# Shaping a nanobody against bacterial thioredoxin

The target is a bacterial thioredoxin, a member of a family of small proteins that reduce disulfide bonds in other proteins. The site of interest lies toward its C-terminal end, where helices, a strand and nearby loops form a hydrophobic patch bordered by polar and charged side chains.

Target sequence: MAVVEITKNNIQEIVESNNMIILDFWATWCAPCRRFAPIFESVAAKHPDVIFGKIDTEAEVELADKFQIKSIPTLMIIKESDIIFSQPGALPEEIFEQIVVKAKEIDMEEVRRENS

The binder is a nanobody, a single antibody domain with three binding loops called CDR1, CDR2 and CDR3.

Starting sequence: EVQLVESGGGVVQPGRSLRLSCAASGFTFSVYSMHWVRQAPGKGLEWIGNISVEGIKSYNPSLKSLVTISRDDSTNTLYLQMNSLRAEDTAIYYCARDRRLLVVYSYDIDNLDSWGKGTLVTVSS

Predicted complex (target, then binder):
């Protein structure tokens, strides 16, 4: 089980307890979001070591505003409490999975040091 | 320190091809989208295109048929292949790093945080 529902009530614990999480911001009225959902689920199944979460922007208006979501779907990766990827629009499965693999390999301490 | 060094510029005849290189150091090259930008004499900056960490390429529509961007993460090198060069392609060519990690489909010049000094290409008969 890799896909969880994320709300204002659980997001802080999830971000703090996991090295990396991947977020899909969506809504039921959004046809591109519904088309992306199976892609999100398929990639999640291949990476059970990473939390894949969905945020319903209709139910979580304040959370969507906090993340500055301007359009849906939006795909976001948080690693070690930093947003390292934010992409409006859906991605093809192959590209999305390649991004997930690359994100896992990032040495955040090294990146932060290189840019300090 | 982040460094980008372009090379391969020079004088070429119209109709010829030229390949530019950009050597990167001081940062984790493989996790950044990289861009090429040029500036013709007396003109503003013109975005040429970018290549994502996964190798996805996006180009300025006006240049799409004339250029190809590639990267080699094992040598930390960015490349620009230009074909069928014209006098109007005379410019200083810069490579630049997008400060955002893992960017795929996006260009915003305000996010280009590190630039090389550029390499001059002169297309002249």
């Amino acid at each position: 089980m890799a896909v969880v529902e994320i709300t204002k009530n659980n997001i802080q614990e999830i971000v703090e307890s996991n090295n990396m999480i991947i977020l899909d911001f969506w809504a039921t009225w959004c046809a591109p979001c519904r088309r992306f959902a199976p892609i999100f689920e398929s990639v999640a199944a291949k990476h059970p070591d990473v939390i894949f979460g969905k945020i319903d922007t209709e139910a979580e208006v304040e959370l969507a505003d906090k993340f500055q979501i301007k359009s849906i779907p939006t795909l976001m990766i948080i690693k070690e409490s930093d947003i390292i990827f934010s992409q409006p629009g859906a991605l093809p499965e192959e590209i999305f999975e390649q991004i997930v693999v690359k994100a896992k390999e990032i040495d955040m301490e090294e990146v932060r040091r290189e840019n300090s | 320190e982040v460094q980008l060094v372009e090379s391969g510029g020079g004088v070429v005849q119209p109709g010829r091809s030229l390949r530019l290189s950009c050597a990167a150091s001081g940062f984790t090259f493989s996790v950044y989208s990289m861009h090429w930008v040029r500036q013709a004499p007396g003109k503003g900056l013109e975005w040429i295109g970018n290549i994502s960490v996964e190798g996805i390429k996006s180009y300025n529509p006006s240049l799409k048929s004339l250029v190809t961007i590639s990267r080699d993460d094992s040598t930390n090198t960015l490349y620009l292949q230009m074909n069928s060069l014209r006098a109007e392609d005379t410019a200083i060519y810069y490579c630049a790093r997008d400060r955002r990690l893992l960017v795929v489909y996006s260009y915003d010049i305000d996010n280009l945080d590190s630039w090389g000094k550029g390499t001059l290409v002169t297309v002249s008969s």

Every structure and binding effect described here is computed, not measured. Residues are numbered sequentially along each chain, not by an antibody numbering scheme. Each variant is built from the best design so far, called the reference, and compared with it. The starting design is the first reference.

## 1. What does R97N do at the base of CDR3?

R97N makes the nanobody a poorer predicted binder. In the reference, its Arg97 forms a hydrogen bond with target Asn115. Asparagine can also form hydrogen bonds, but it is much shorter and may not reach. The variant cannot be placed on the target with confidence, so this explanation is tentative. Arg97 stays.

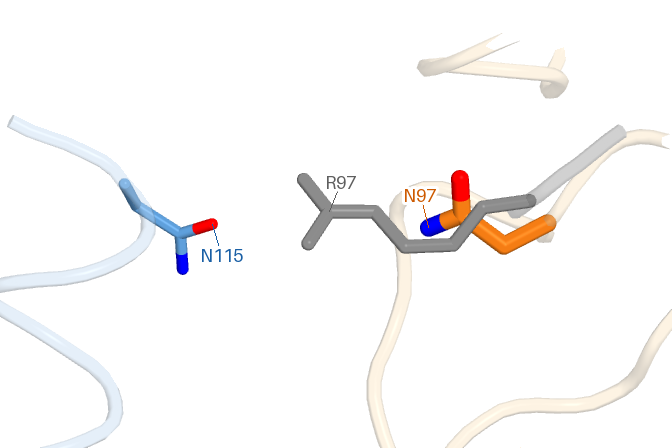
R97N beside target Asn115, with the old side chain in gray, the new one in orange and the target in blue. Throughout, dashed lines are the polar contacts of just the one model drawn; the text follows the consensus of the predictions, so the two can differ.

## 2. How do V53A and E54V fare together in CDR2?

With V53A and E54V, the variant is a far better predicted binder. Binder Val53 only grazes target Ile99 and Lys102, and the smaller Ala53 just brushes Lys102. Position 54 rests against target Gln98 and Ile99 as either glutamate or valine. Elsewhere, binder Val104 loses its contact with target Phe85.

Valine plausibly suits the hydrophobic Ile99 better than glutamate, whose charge is costly to shield from water. Because the substitutions arrive together, neither can take the credit alone. Both enter the new reference.

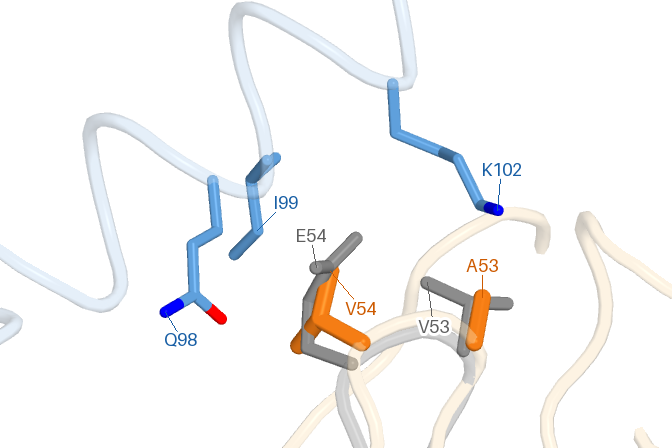
V53A and E54V with target Gln98, Ile99 and Lys102.

## 3. What comes of combining T28I and V54Q?

T28I and V54Q yield a far poorer predicted binder. In CDR1, Thr28 hydrogen-bonds to target Glu114 through both backbone and side chain. Ile28 keeps the backbone bond and leans on target Glu110, but has no hydroxyl to offer. Binder Tyr32 also switches its hydrogen bond from target Asn115 to Glu114.

In CDR2, Gln54 still meets target Gln98 and Ile99, now with a polar side chain. Either substitution could be costly, and neither is kept.

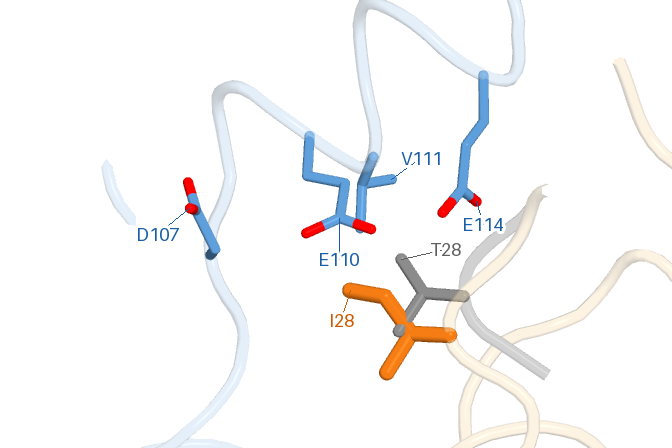
T28I with target Asp107, Glu110, Val111 and Glu114.

## 4. What happens when A53E adds a charge to CDR2?

The A53E variant is a far poorer predicted binder. Where Ala53 hardly reaches target Lys102, Glu53 lies against it. Binder Leu102 and Val104 also gain contacts with target Ile84 and Phe85, respectively.

Glutamate beside lysine looks attractive, yet no salt bridge appears in the model. The added contacts do not explain the result, though a charge confined without a good partner might. The reference keeps Ala53.

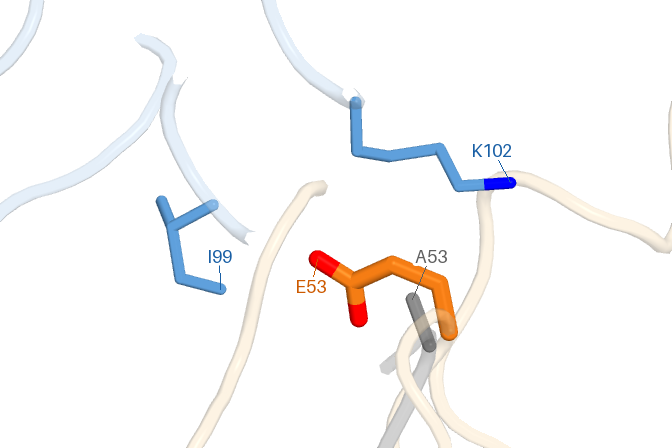
A53E with target Ile99 and Lys102.

## 5. How does the design respond to F27D in CDR1?

F27D produces a far poorer predicted binder. Binder Phe27 makes only glancing contact with target Glu114, and the variant has no reliable modelled arrangement on the target.

An aromatic residue here often tucks into the antibody domain and supports CDR1, so aspartate may unsettle the loop. It could also be repelled by the target's nearby Glu110 and Glu114. Phe27 is retained.

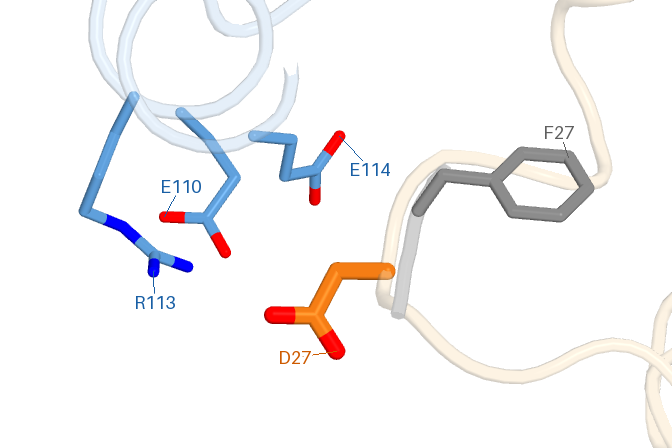
F27D, with the variant overlaid on the reference's pose, near target Glu110, Arg113 and Glu114.

## 6. Does shortening a CDR2 side chain with I56V matter?

It does: I56V gives a better predicted binder. Both Ile56 and Val56 sit against target Ile95, so the contacts do not reveal why. Valine keeps the branched, hydrophobic character with one carbon fewer, and may simply fit more comfortably. This variant becomes the reference.

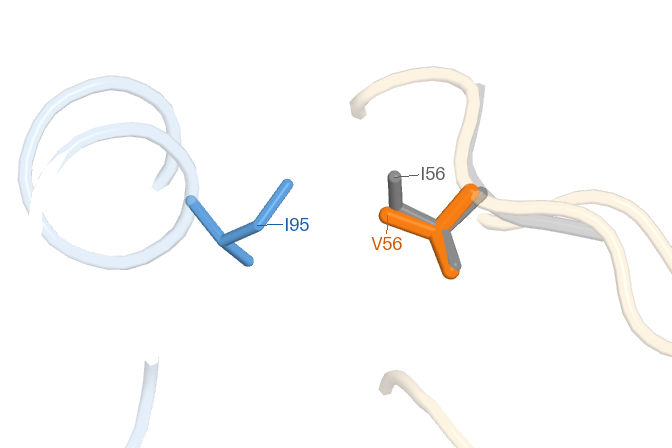
I56V beside target Ile95.

## 7. What is the effect of S52G in CDR2?

S52G leaves the nanobody an essentially equivalent predicted binder. Neither serine nor glycine at this position holds a steady contact with the target. Binder Val104 picks up contacts with target Phe85 and Ile95, but they bring no evident advantage. The reference stays as it is, with Ser52.

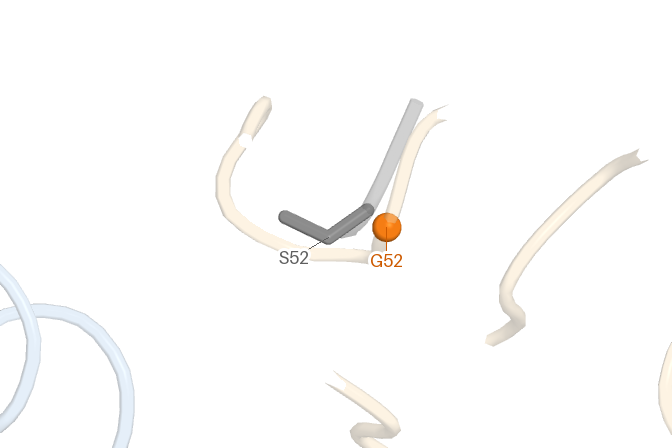
S52G, with no target residue close enough to be drawn.

## 8. What follows when S33A removes a hydroxyl from CDR1?

A better predicted binder results from S33A. Neither Ser33 nor Ala33 touches the target consistently, so direct contacts offer no explanation. Alanine may favor a useful loop shape or pack better within the nanobody itself. Ala33 joins Ala53, Val54 and Val56 in the reference.

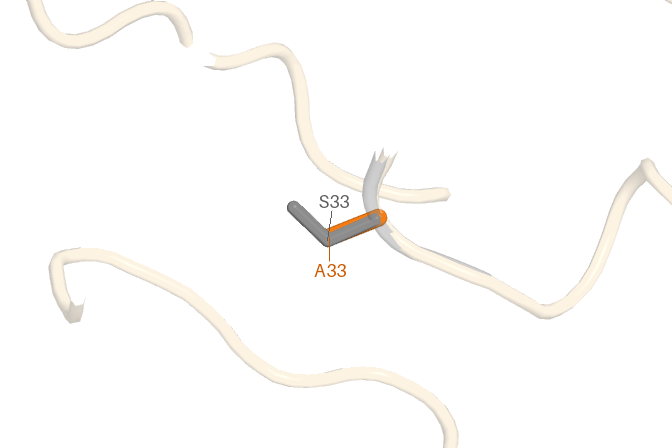
S33A, with no target residue near enough to appear.

## 9. Where do V31I and A33S lead as a pair?

Together, V31I and A33S make a poorer predicted binder. In CDR1, Val31 contacts target Lys102 and Ile106, whereas Ile31 in this variant retains only Ile106. Binder position 33 still has no lasting contact with the target.

Since A33S undoes the previous gain, it is the natural suspect, although this pair alone cannot separate the effects. Neither substitution is carried forward.

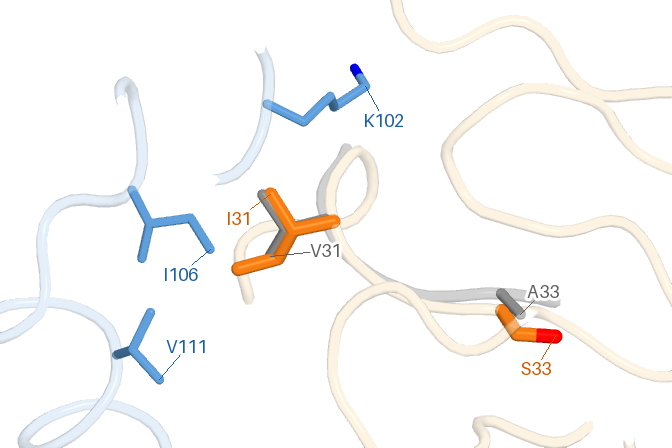
V31I and A33S with target Lys102, Ile106 and Val111.

## 10. What does swapping isomers with L102I do in CDR3?

L102I turns the reference into a far poorer predicted binder. The binder's Leu102 nestles among target Phe85, Ile99, Lys102, Ala103 and Ile106, and isoleucine touches the same residues. Around target Lys102, binder Ser30 gains a backbone hydrogen bond and Ala53 gains packing, while Val31 loses contact. Binder Val104 also reaches target Phe85.

These contacts do not account for so large a loss, but shape may. Isoleucine branches closer to the backbone than leucine, so it could fill the same hollow less well. Leu102 remains.

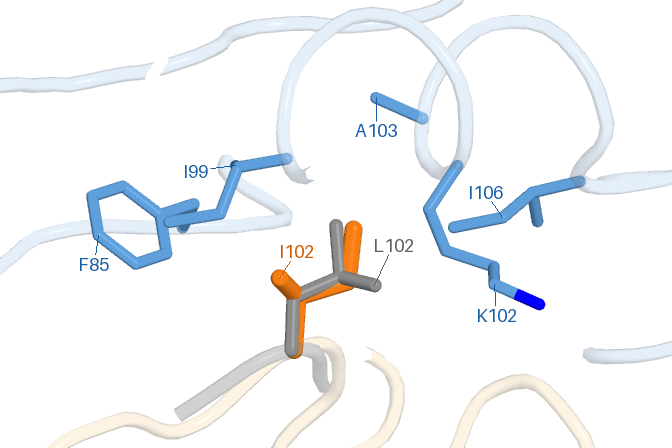
L102I among target Phe85, Ile99, Lys102, Ala103 and Ile106.

## 11. How does Y32P in CDR1 play out?

With Y32P, the nanobody is a far poorer predicted binder. Its Tyr32 hydrogen-bonds to target Asn115, while Pro32 makes no persistent target contact. Binder Ser30 and Ala53 again engage target Lys102 as Val31 lets go, and binder Leu102 adds a contact with target Ile84.

Proline removes both the aromatic ring and its hydroxyl, and it restricts the backbone. The loss may therefore reflect loop shape as well as the missing bond. Tyr32 is kept.

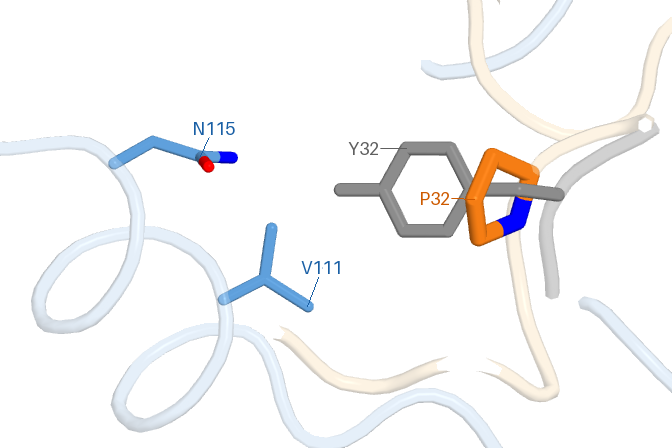
Y32P with target Val111 and Asn115.

## 12. What difference does L101Q make in CDR3?

L101Q results in a far poorer predicted binder. In the reference, Leu101 presses against target Ile84 and Val111, both hydrophobic. A glutamine amide would probably find little there to replace its hydrogen bonds with water. The variant's placement is too uncertain to describe new contacts, and the reference is unchanged.

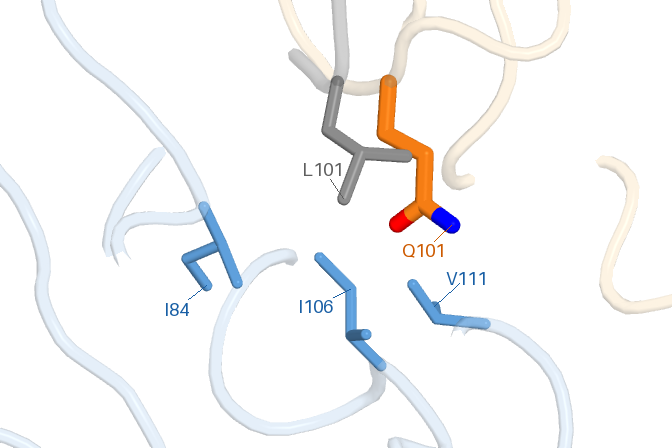
L101Q with target Ile84, Ile106 and Val111.

## 13. What does V54Q do on its own?

Alone, V54Q gives a poorer predicted binder. Gln54 contacts target Gln98 and Ile99, just as Val54 does. Binder Val104 shifts from target Ile99 to Ile95, and Ala53 replaces Val31 against target Lys102.

A preference for a compact, nonpolar side chain at binder position 54 would fit the results with glutamate, valine and glutamine alike. The larger loss in variant 3 suggests that T28I added a cost of its own, though the reference has since changed. Val54 stays.

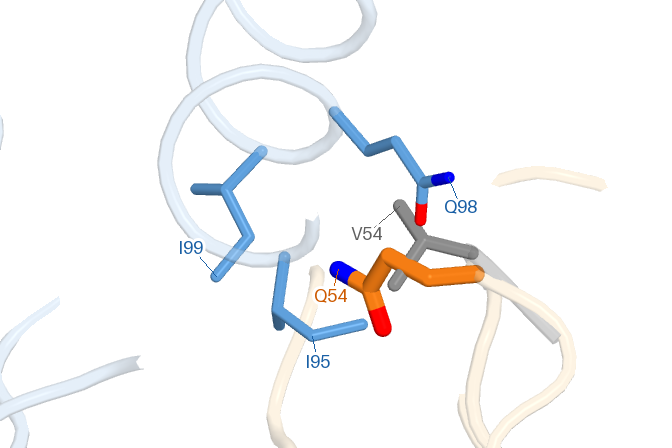
V54Q with target Ile95, Gln98 and Ile99.

## 14. How does V31I behave by itself?

The V31I variant is about as good a predicted binder as the reference. Like Val31, Ile31 lies against target Lys102 and Ile106, so there seems to be room for the extra carbon but no reward for it. This points to A33S as the source of the loss in variant 9. With no clear gain, Val31 is retained.

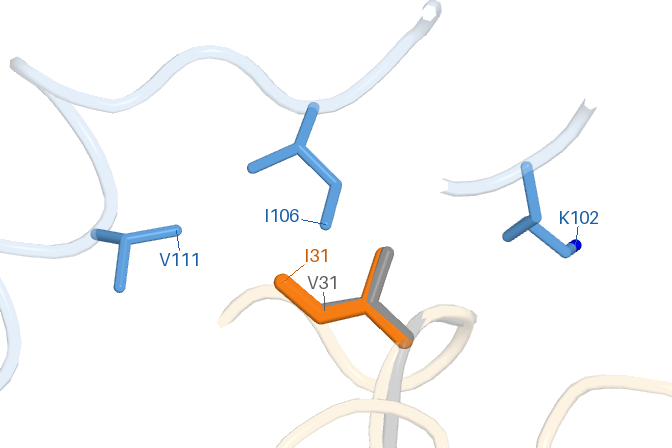
V31I with target Lys102, Ile106 and Val111.

## 15. What happens with V104P in CDR3?

V104P leaves the design a poorer predicted binder. In the reference, Val104 makes a backbone hydrogen bond with target Gln87 and rests on Ile99. Pro104 touches target Phe85, Gln87 and Ile99, but the hydrogen bond is gone. At target Lys102, binder Ser30 gains a backbone bond and Val31 loses contact.

Proline has no backbone NH to donate, and its broader packing apparently fails to make up for the lost bond. The substitution is not adopted.

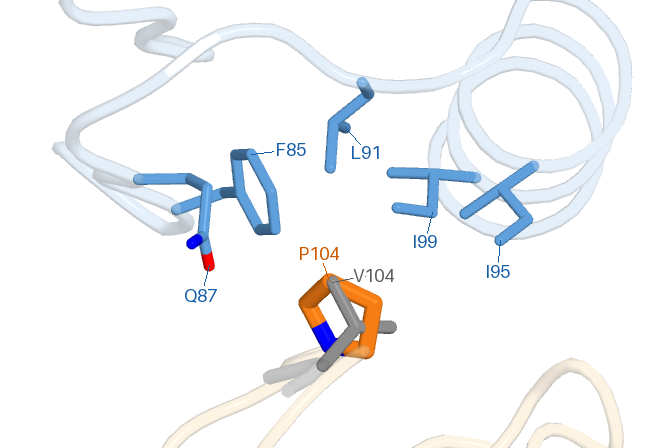
V104P with target Phe85, Gln87, Leu91, Ile95 and Ile99.

## The resulting nanobody

The best design overall is variant 8, which carries S33A, V53A, E54V and I56V. It is a far better predicted binder than the starting design, and its interface is modelled with confidence.

Final sequence: EVQLVESGGGVVQPGRSLRLSCAASGFTFSVYAMHWVRQAPGKGLEWIGNISAVGVKSYNPSLKSLVTISRDDSTNTLYLQMNSLRAEDTAIYYCARDRRLLVVYSYDIDNLDSWGKGTLVTVSS

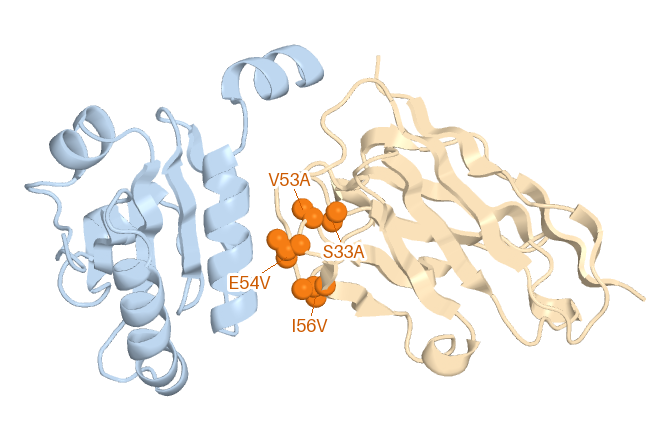
The whole final complex, with the target in pale blue, the binder in pale orange and the side chains that differ from the start as orange spheres.

## What this thioredoxin wants from a binder

The predictions favor a hydrophobic center supplied by CDR3. Binder Leu101 covers target Ile84 and Val111, while binder Leu102 fits among target Phe85, Ile99 and Ile106, where even isoleucine is a poor stand-in. Binder Val104 adds a backbone hydrogen bond to target Gln87.

Around that center, they favor small nonpolar side chains on the binder: Val54 against target Gln98 and Ile99, Val56 against target Ile95, and alanine at 33. Alanine also serves at 53, though its advantage over valine is never isolated, and position 31 accepts valine or isoleucine.

At the polar edge, the favored design keeps hydrogen bonds from binder Thr28 to target Glu114, and from binder Tyr32 and Arg97 to target Asn115. Its model also shows framework Asp73 in a salt bridge with target Lys102 and binder Tyr105 against target Leu91, although no variant tests either.

The predictions argue against acidic residues at binder positions 27 and 53, glutamine at 54 and 101, asparagine at 97, and proline at 32 and 104. Extra contacts alone are an unreliable guide here: predicted binding fares best with well-fitting nonpolar side chains and the surrounding hydrogen bonds intact.